The target is the RNAse (barnase) inhibitor barstar from Actinomadura coerulea.

Target sequence: MTSPPHWLTLTSDPVPGAVDGHACRTRAAFFHEAARALDLPDYFGHNWDALLDCLRDLDQPALTVARADELLAEEDPRDLAILLEILAEREVPTTFAAAPERMPVLRTRLAAALP

Starting minibinder: HKKEKEKKILEDMKKLIEQLKKVLEKLEEELKKHPGDKDLEALIKVTKAELETLEEMQKNPEFSDENIKAYEAVLKHIKEQIEIIKKRLKRYNQ

Folding the sequences together gives this model.
Amino acid sequence: MTSPPHWLTLTSDPVPGAVDGHACRTRAAFFHEAARALDLPDYFGHNWDALLDCLRDLDQPALTVARADELLAEEDPRDLAILLEILAEREVPTTFAAAPERMPVLRTRLAAALP
Amino acid sequence: HKKEKEKKILEDMKKLIEQLKKVLEKLEEELKKHPGDKDLEALIKVTKAELETLEEMQKNPEFSDENIKAYEAVLKHIKEQIEIIKKRLKRYNQ
């Protein structure tokens, strides 16, 4: 992967108020944190289809993830790919942050997960 | 100390590149038996991305302190991924 898609920004700068990738190594933890960070409704079903539906209904959603090299790292690689497909459908402005020494891991995972 | 890390990093890069090439061959052979299998297609994409990362790192390694940490992080990640891929391939051989 030479460049991320235009909706996705990679940075090593601090990202205040971000979803913490270290806390979101599993799918279940990610849905919990995403529901809080995106202010998803109480009826959010904690699955990929439900996330897609919610993002379609939100006004100008945006997602910021700190320690993004760890996001969904305990899950099947297809989970990160599905998340990226969902974000790409709406071109949700997304920032993935990682320490400089972790950025190559993040870039490798993204290269495998992005279309 | 630092030179010993550099030597181990280079040795690990070489070992993992060889392992990834072997795993990729097995995945591609298995995909031929199961055309359109999305799990196999995903594992192939992961394996190719990891191989490309290591081959780029191997071309002109620069062993600054920051780069040593990055190389070690990538190597650890790829070692873990190879074990996951091998475990999943085992399902097709049972």

All structures and effects described here come from computation, not from experiment.

The first mutant, K45E + A70W, is predicted to impair binding severely. In the starting design, the binder's Ala70 sits against target Glu101 and Pro104, while its Lys45 only grazes Ala112, Leu114 and Pro115. The mutant yields no reliable complex. Tryptophan may be too bulky for the alanine's place, but the charge reversal at 45 could also contribute. The starting design remains the template.

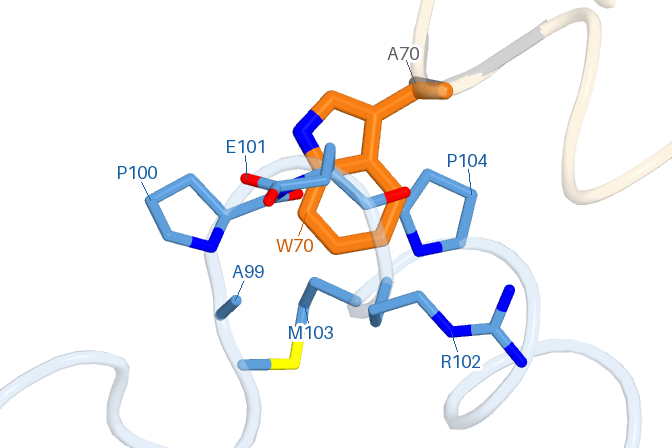
A70W laid onto the earlier pose near target Glu101 and Pro104, with the old side chain gray, the new one orange and target residues blue. Here and below, any dashes link polar atoms that lie close in one sampled model; the text counts only contacts that most of the models share.

A42G + R88Y is a much poorer predicted binder. Glycine gives up most of Ala42's contact with target Arg78, and tyrosine cannot keep Arg88's salt bridge to target Asp76. Binder Leu43 picks up Pro77, but contacts with target Ala111, Thr108 and Glu101 are lost. Glycine also tends to destabilize helices, so either replacement could be responsible.

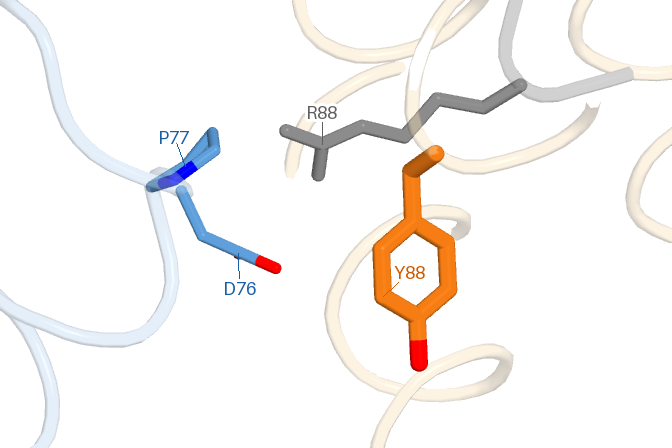
R88Y beside target Asp76 and Pro77.

With E66M + Q81F, predicted binding falls sharply. Both positions, in the binder's third helix, had little or no contact before. Now Met66 lies against target Glu101 and Phe81 against Pro77, and the second helix gains contacts with Arg78 and Ala112. However, binder Ala49 loses Ala111, Thr53 loses its hydrogen bond to Thr108, and Ala70 loses Glu101. The larger hydrophobic groups may gain their contacts at the expense of the existing fit.

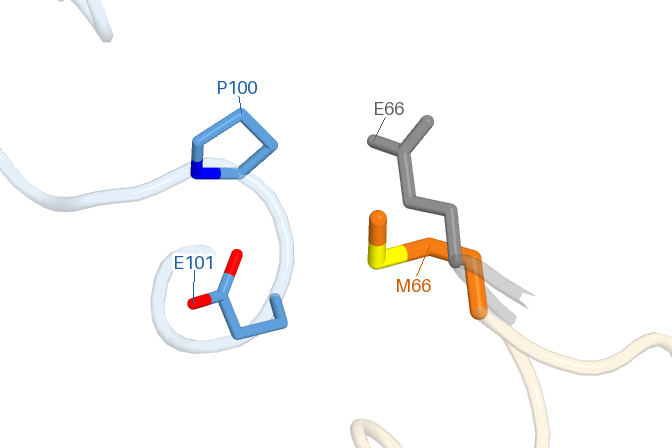
E66M next to target Pro100 and Glu101.

V74T + R88M is also predicted to impair binding heavily. Binder Val74 rests on target Pro104, whereas threonine, similar in shape but polar, only brushes Pro104 and Val105. Met88 still touches target Asp76 but forms no salt bridge, and binder Lys45 gains contact with Ala112. A hydroxyl plausibly suits the nonpolar patch poorly, though the two effects cannot be separated here.

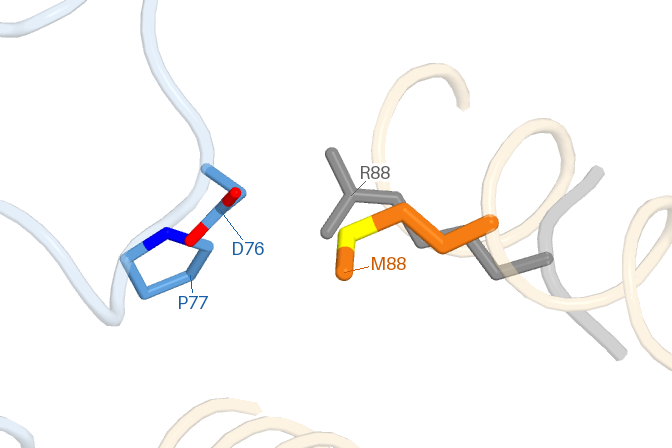
R88M alongside target Asp76 and Pro77.

The mutant H77F + E80N is a better predicted binder. Phe77, in the binder's third helix, contacts the same target residues as the histidine, Val105 and Arg109. Position 80 has no lasting contact before or after. The likely explanation is that a more hydrophobic ring better suits the valine and the aliphatic stretch of the arginine, although E80N is not tested alone. Both replacements go into the template.

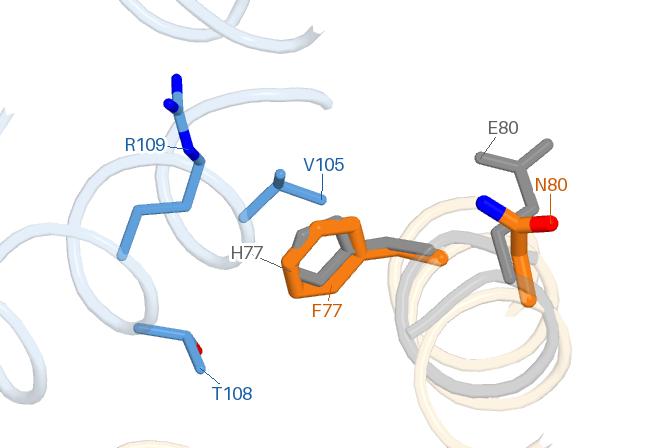
H77F and E80N, shown with target Val105, Thr108 and Arg109.

E52G + A70T leaves predicted binding about the same. Binder Glu52 had only a glancing contact with target Met1, which glycine drops. Thr70 holds on to target Pro104 but not Glu101, and the binder's Lys69, Ala73 and Val74 lose their contacts along that helix, while Lys45 gains Ala112. Why these losses cost so little is unclear. The template is unchanged.

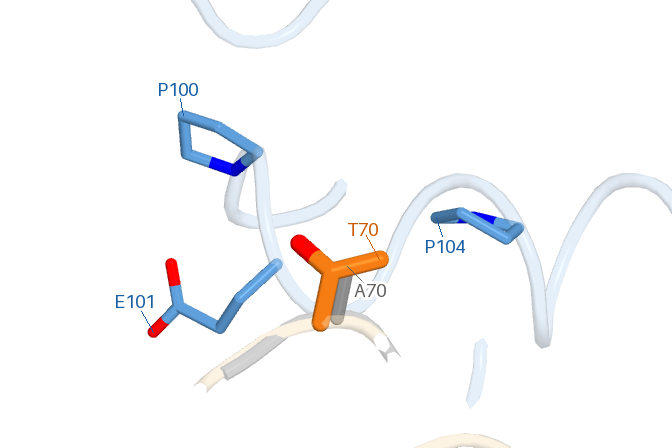
A70T near target Pro100, Glu101 and Pro104.

A large loss of predicted binding follows V46S + F77I. Binder Val46 had nonpolar contacts with target Pro77 and Ala112, and serine trades them for a hydrogen bond to the Ala111 backbone. Ile77 touches target Thr108 and Arg109, giving up Val105, which binder Val74 picks up. The binder shifts, losing the Thr53 hydrogen bond and the contacts of Lys69 and Ala70 with Glu101. A new hydrogen bond apparently does not make up for altering two hydrophobic supports.

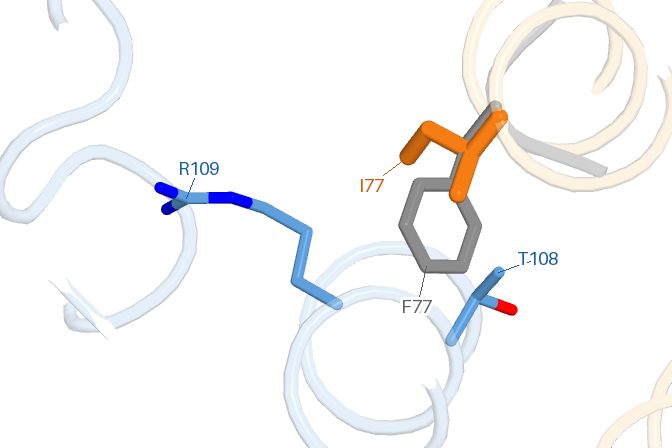
F77I with target Thr108 and Arg109, the old binder laid onto the new pose.

E56D + R88P makes no real difference to predicted binding. Binder position 56 makes no steady contact with either acid. Proline removes Arg88's salt bridge to target Asp76, while binder Asp39 and Lys45 gain packing against Arg78 and Ala112. The bridge thus seems dispensable in this template, which suggests that its loss alone may not explain the earlier results with tyrosine and methionine. Neither replacement is kept.

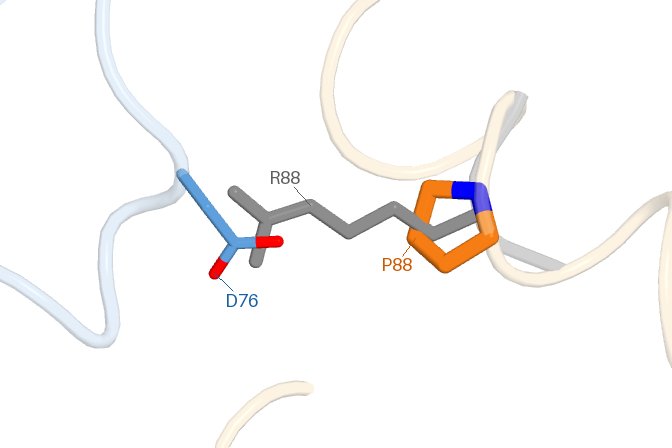
R88P by target Asp76, the old binder laid onto the new pose.

E56D + F77N is a far poorer predicted binder, with no dependable placement on the target. Since E56D was tolerated in the previous mutant, F77N is the likely cause. A small polar amide would cover target Val105 and the Arg109 side chain much less well than the phenyl ring does.

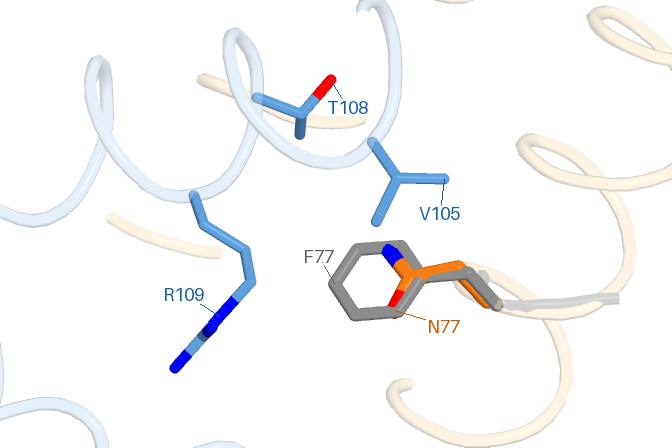
F77N laid onto the earlier pose, facing target Val105, Thr108 and Arg109.

K45A + E50L is predicted to impair binding greatly, and again no convincing complex emerges. In the template, binder Lys45 hydrogen bonds to the backbone of target Ala112 and Leu114, and Glu50 lightly touches Thr108. Alanine cannot make those bonds, and leucine puts a hydrophobic group where a charge was. Either change in the second helix might matter.

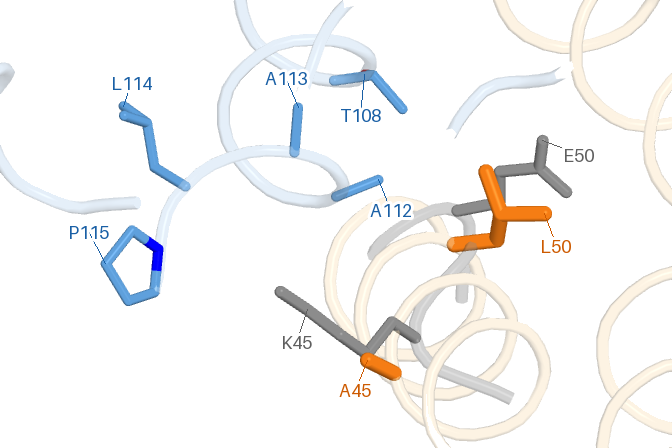
K45A and E50L, with target Thr108 and the stretch from Ala112 to Pro115.

For K38D + K45V, predicted binding is essentially unchanged. Binder position 38 only skims target Arg78, whichever charge it carries. Val45 replaces the lysine's backbone hydrogen bonds with packing against target Ala112. Binder Glu66 gains Pro100, while Lys69 and Ala73 lose Glu101 and Arg102. The lysine's hydrogen bonds therefore look replaceable, at least by a residue that still reaches Ala112. The template stays as it is.

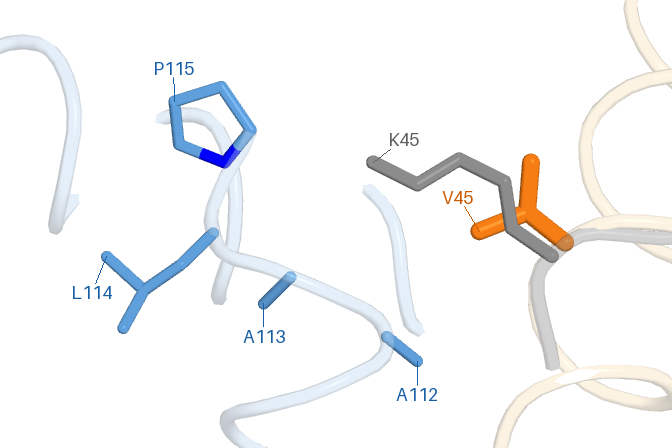
K45V beside target Ala112, Ala113, Leu114 and Pro115.

The pair A70R + F77S gives a much poorer predicted binder that cannot be placed with confidence. Serine removes the ring that covered target Val105 and Arg109, and arginine puts a long chain where alanine lay close to Glu101 and Pro104. Both changes echo earlier unfavorable mutants, so neither can be singled out.

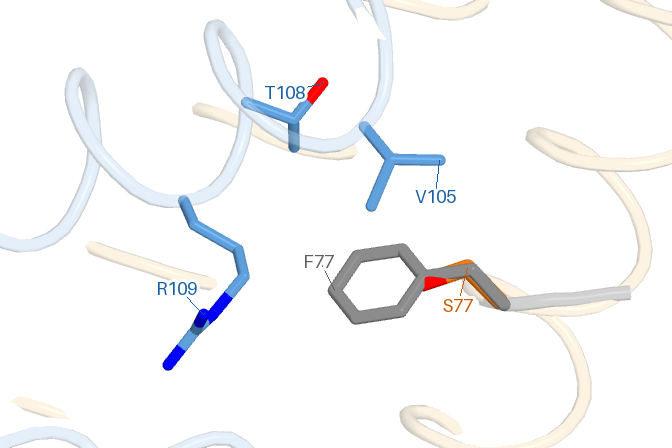
F77S laid onto the earlier pose near target Val105, Thr108 and Arg109.

E50I + V74G is predicted to impair binding drastically, and no reliable pose is found. Glycine removes the binder side chain resting on target Pro104 and may loosen the third helix. Isoleucine replaces Glu50, which only just reaches target Thr108. Each position has now been changed in two strongly unfavorable mutants, but always alongside another replacement.

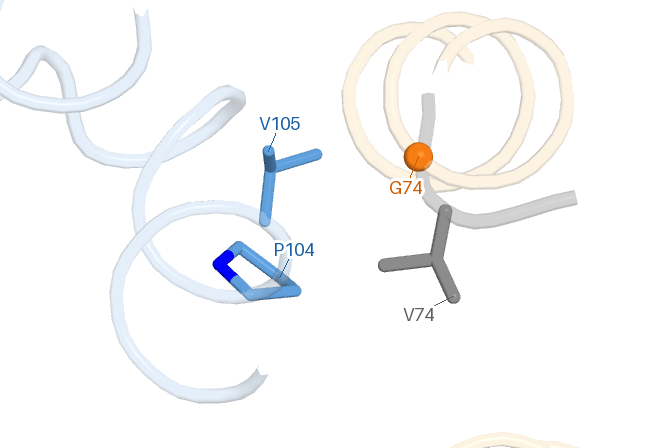
V74G opposite target Pro104 and Val105.

P61I + A70S neither improves nor impairs predicted binding appreciably. Position 61 lies in a binder loop and has no steady target contact with either residue. Ser70 makes only light contact with target Pro100, Glu101 and Pro104, where alanine packed on the last two. Together with the threonine result, this suggests that position 70 tolerates small side chains, even polar ones. The mutant is not carried forward.

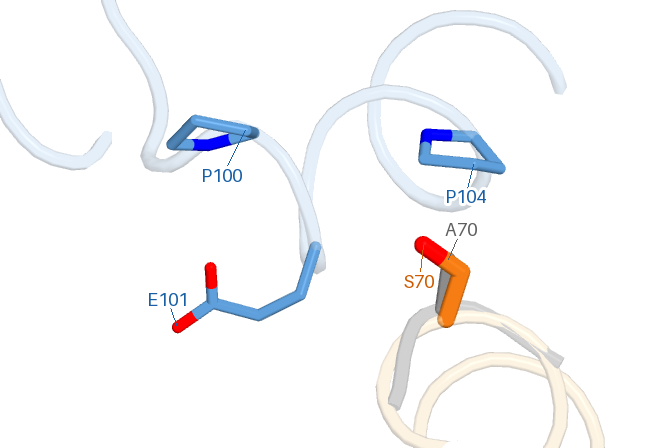
A70S close to target Pro100, Glu101 and Pro104.

E66N + R88P is about as good a predicted binder as the template, which is retained. Asn66 drops the glutamate's faint contact with target Glu101, Pro88 again gives up the salt bridge to Asp76, and binder Lys45 gains packing on Ala112. This supports the inference that neither original side chain is essential.

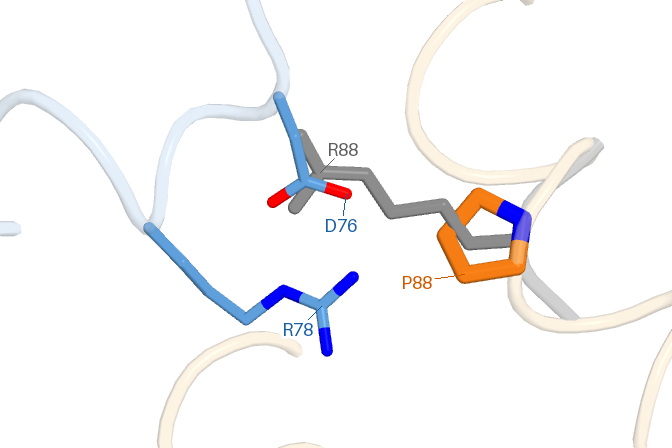
R88P with target Asp76 and Arg78, the old binder laid onto the new pose.

E41K + A49I is predicted to improve binding. Ile49, in the binder's second helix, meets target Ala111 and Ala112 as the alanine did, but offers more hydrophobic surface. Binder Leu43, Lys45 and Thr53 also gain packing, against Pro77, Ala112 and Thr108 respectively. Position 41 has no steady contact in either form. Isoleucine probably fills space over the two small target alanines, though a contribution from the charge reversal cannot be excluded. This mutant becomes the template.

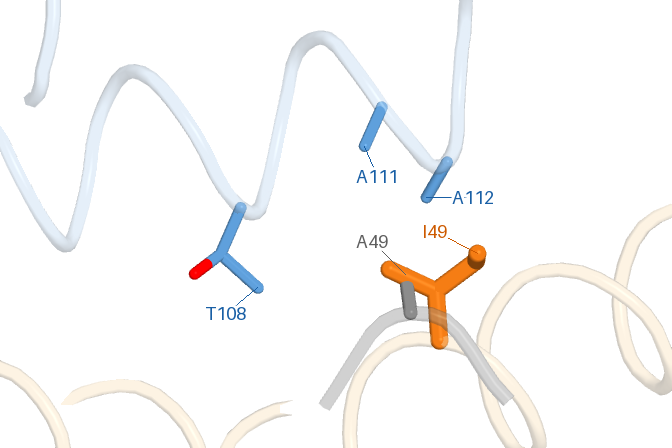
A49I facing target Thr108, Ala111 and Ala112.

With A42S + R88K, predicted binding stays roughly level. Ser42 touches target Arg78 more lightly than alanine did, while Lys88 preserves both the packing and the salt bridge with Asp76, as might be expected of another long, positive side chain. Neither replacement is adopted.

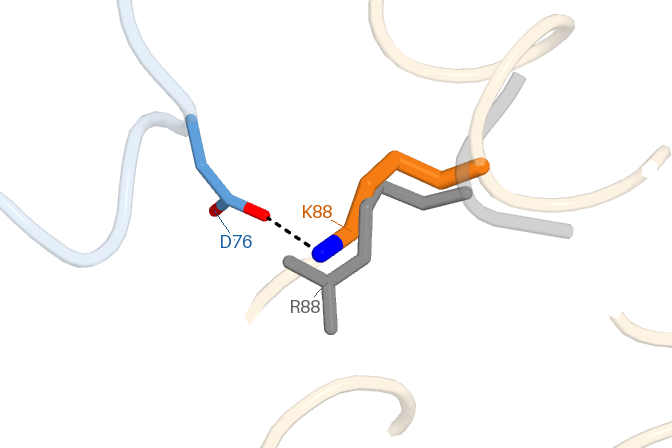
R88K next to target Asp76.

The best design overall carries E41K + A49I + H77F + E80N. It is a better predicted binder than the start, and its interface is modelled with confidence.

Final sequence: HKKEKEKKILEDMKKLIEQLKKVLEKLEEELKKHPGDKDLKALIKVTKIELETLEEMQKNPEFSDENIKAYEAVLKFIKNQIEIIKKRLKRYNQ

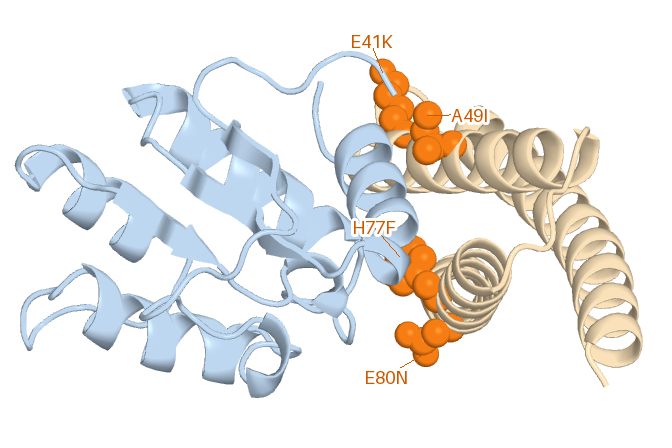
The whole final complex, with the target pale blue, the binder pale orange and the side chains that differ from the start as orange spheres.

For this target, the predictions favor hydrophobic side chains from two binder helices, laid mainly along the target helix from Glu101 to Ala112. The best evidence is for binder position 77, where phenylalanine covers target Val105 and Arg109, and every mutant with isoleucine, asparagine or serine fares much worse. Isoleucine is favored at 49, over Ala111 and Ala112. Valine is worth keeping at 46, against Pro77 and Ala112, and at 74, against Pro104 and Val105. Position 70 appears to need a small residue, with alanine, serine and threonine all tolerated.

Around this core, binder Thr53 hydrogen bonds to target Thr108, a bond lost in several much poorer predicted binders, and Asp39 pairs with Arg78. Other polar contacts look more flexible: valine can stand in for Lys45, and lysine or even proline for Arg88.

The predictions argue against shrinking the central hydrophobic residues or making them polar, and against bulk at 70. Glycine at 42 and hydrophobic replacements at 50, 66 and 81 also appear only in unfavorable mutants. Because all replacements were made in pairs, these are leads about individual positions rather than isolated effects.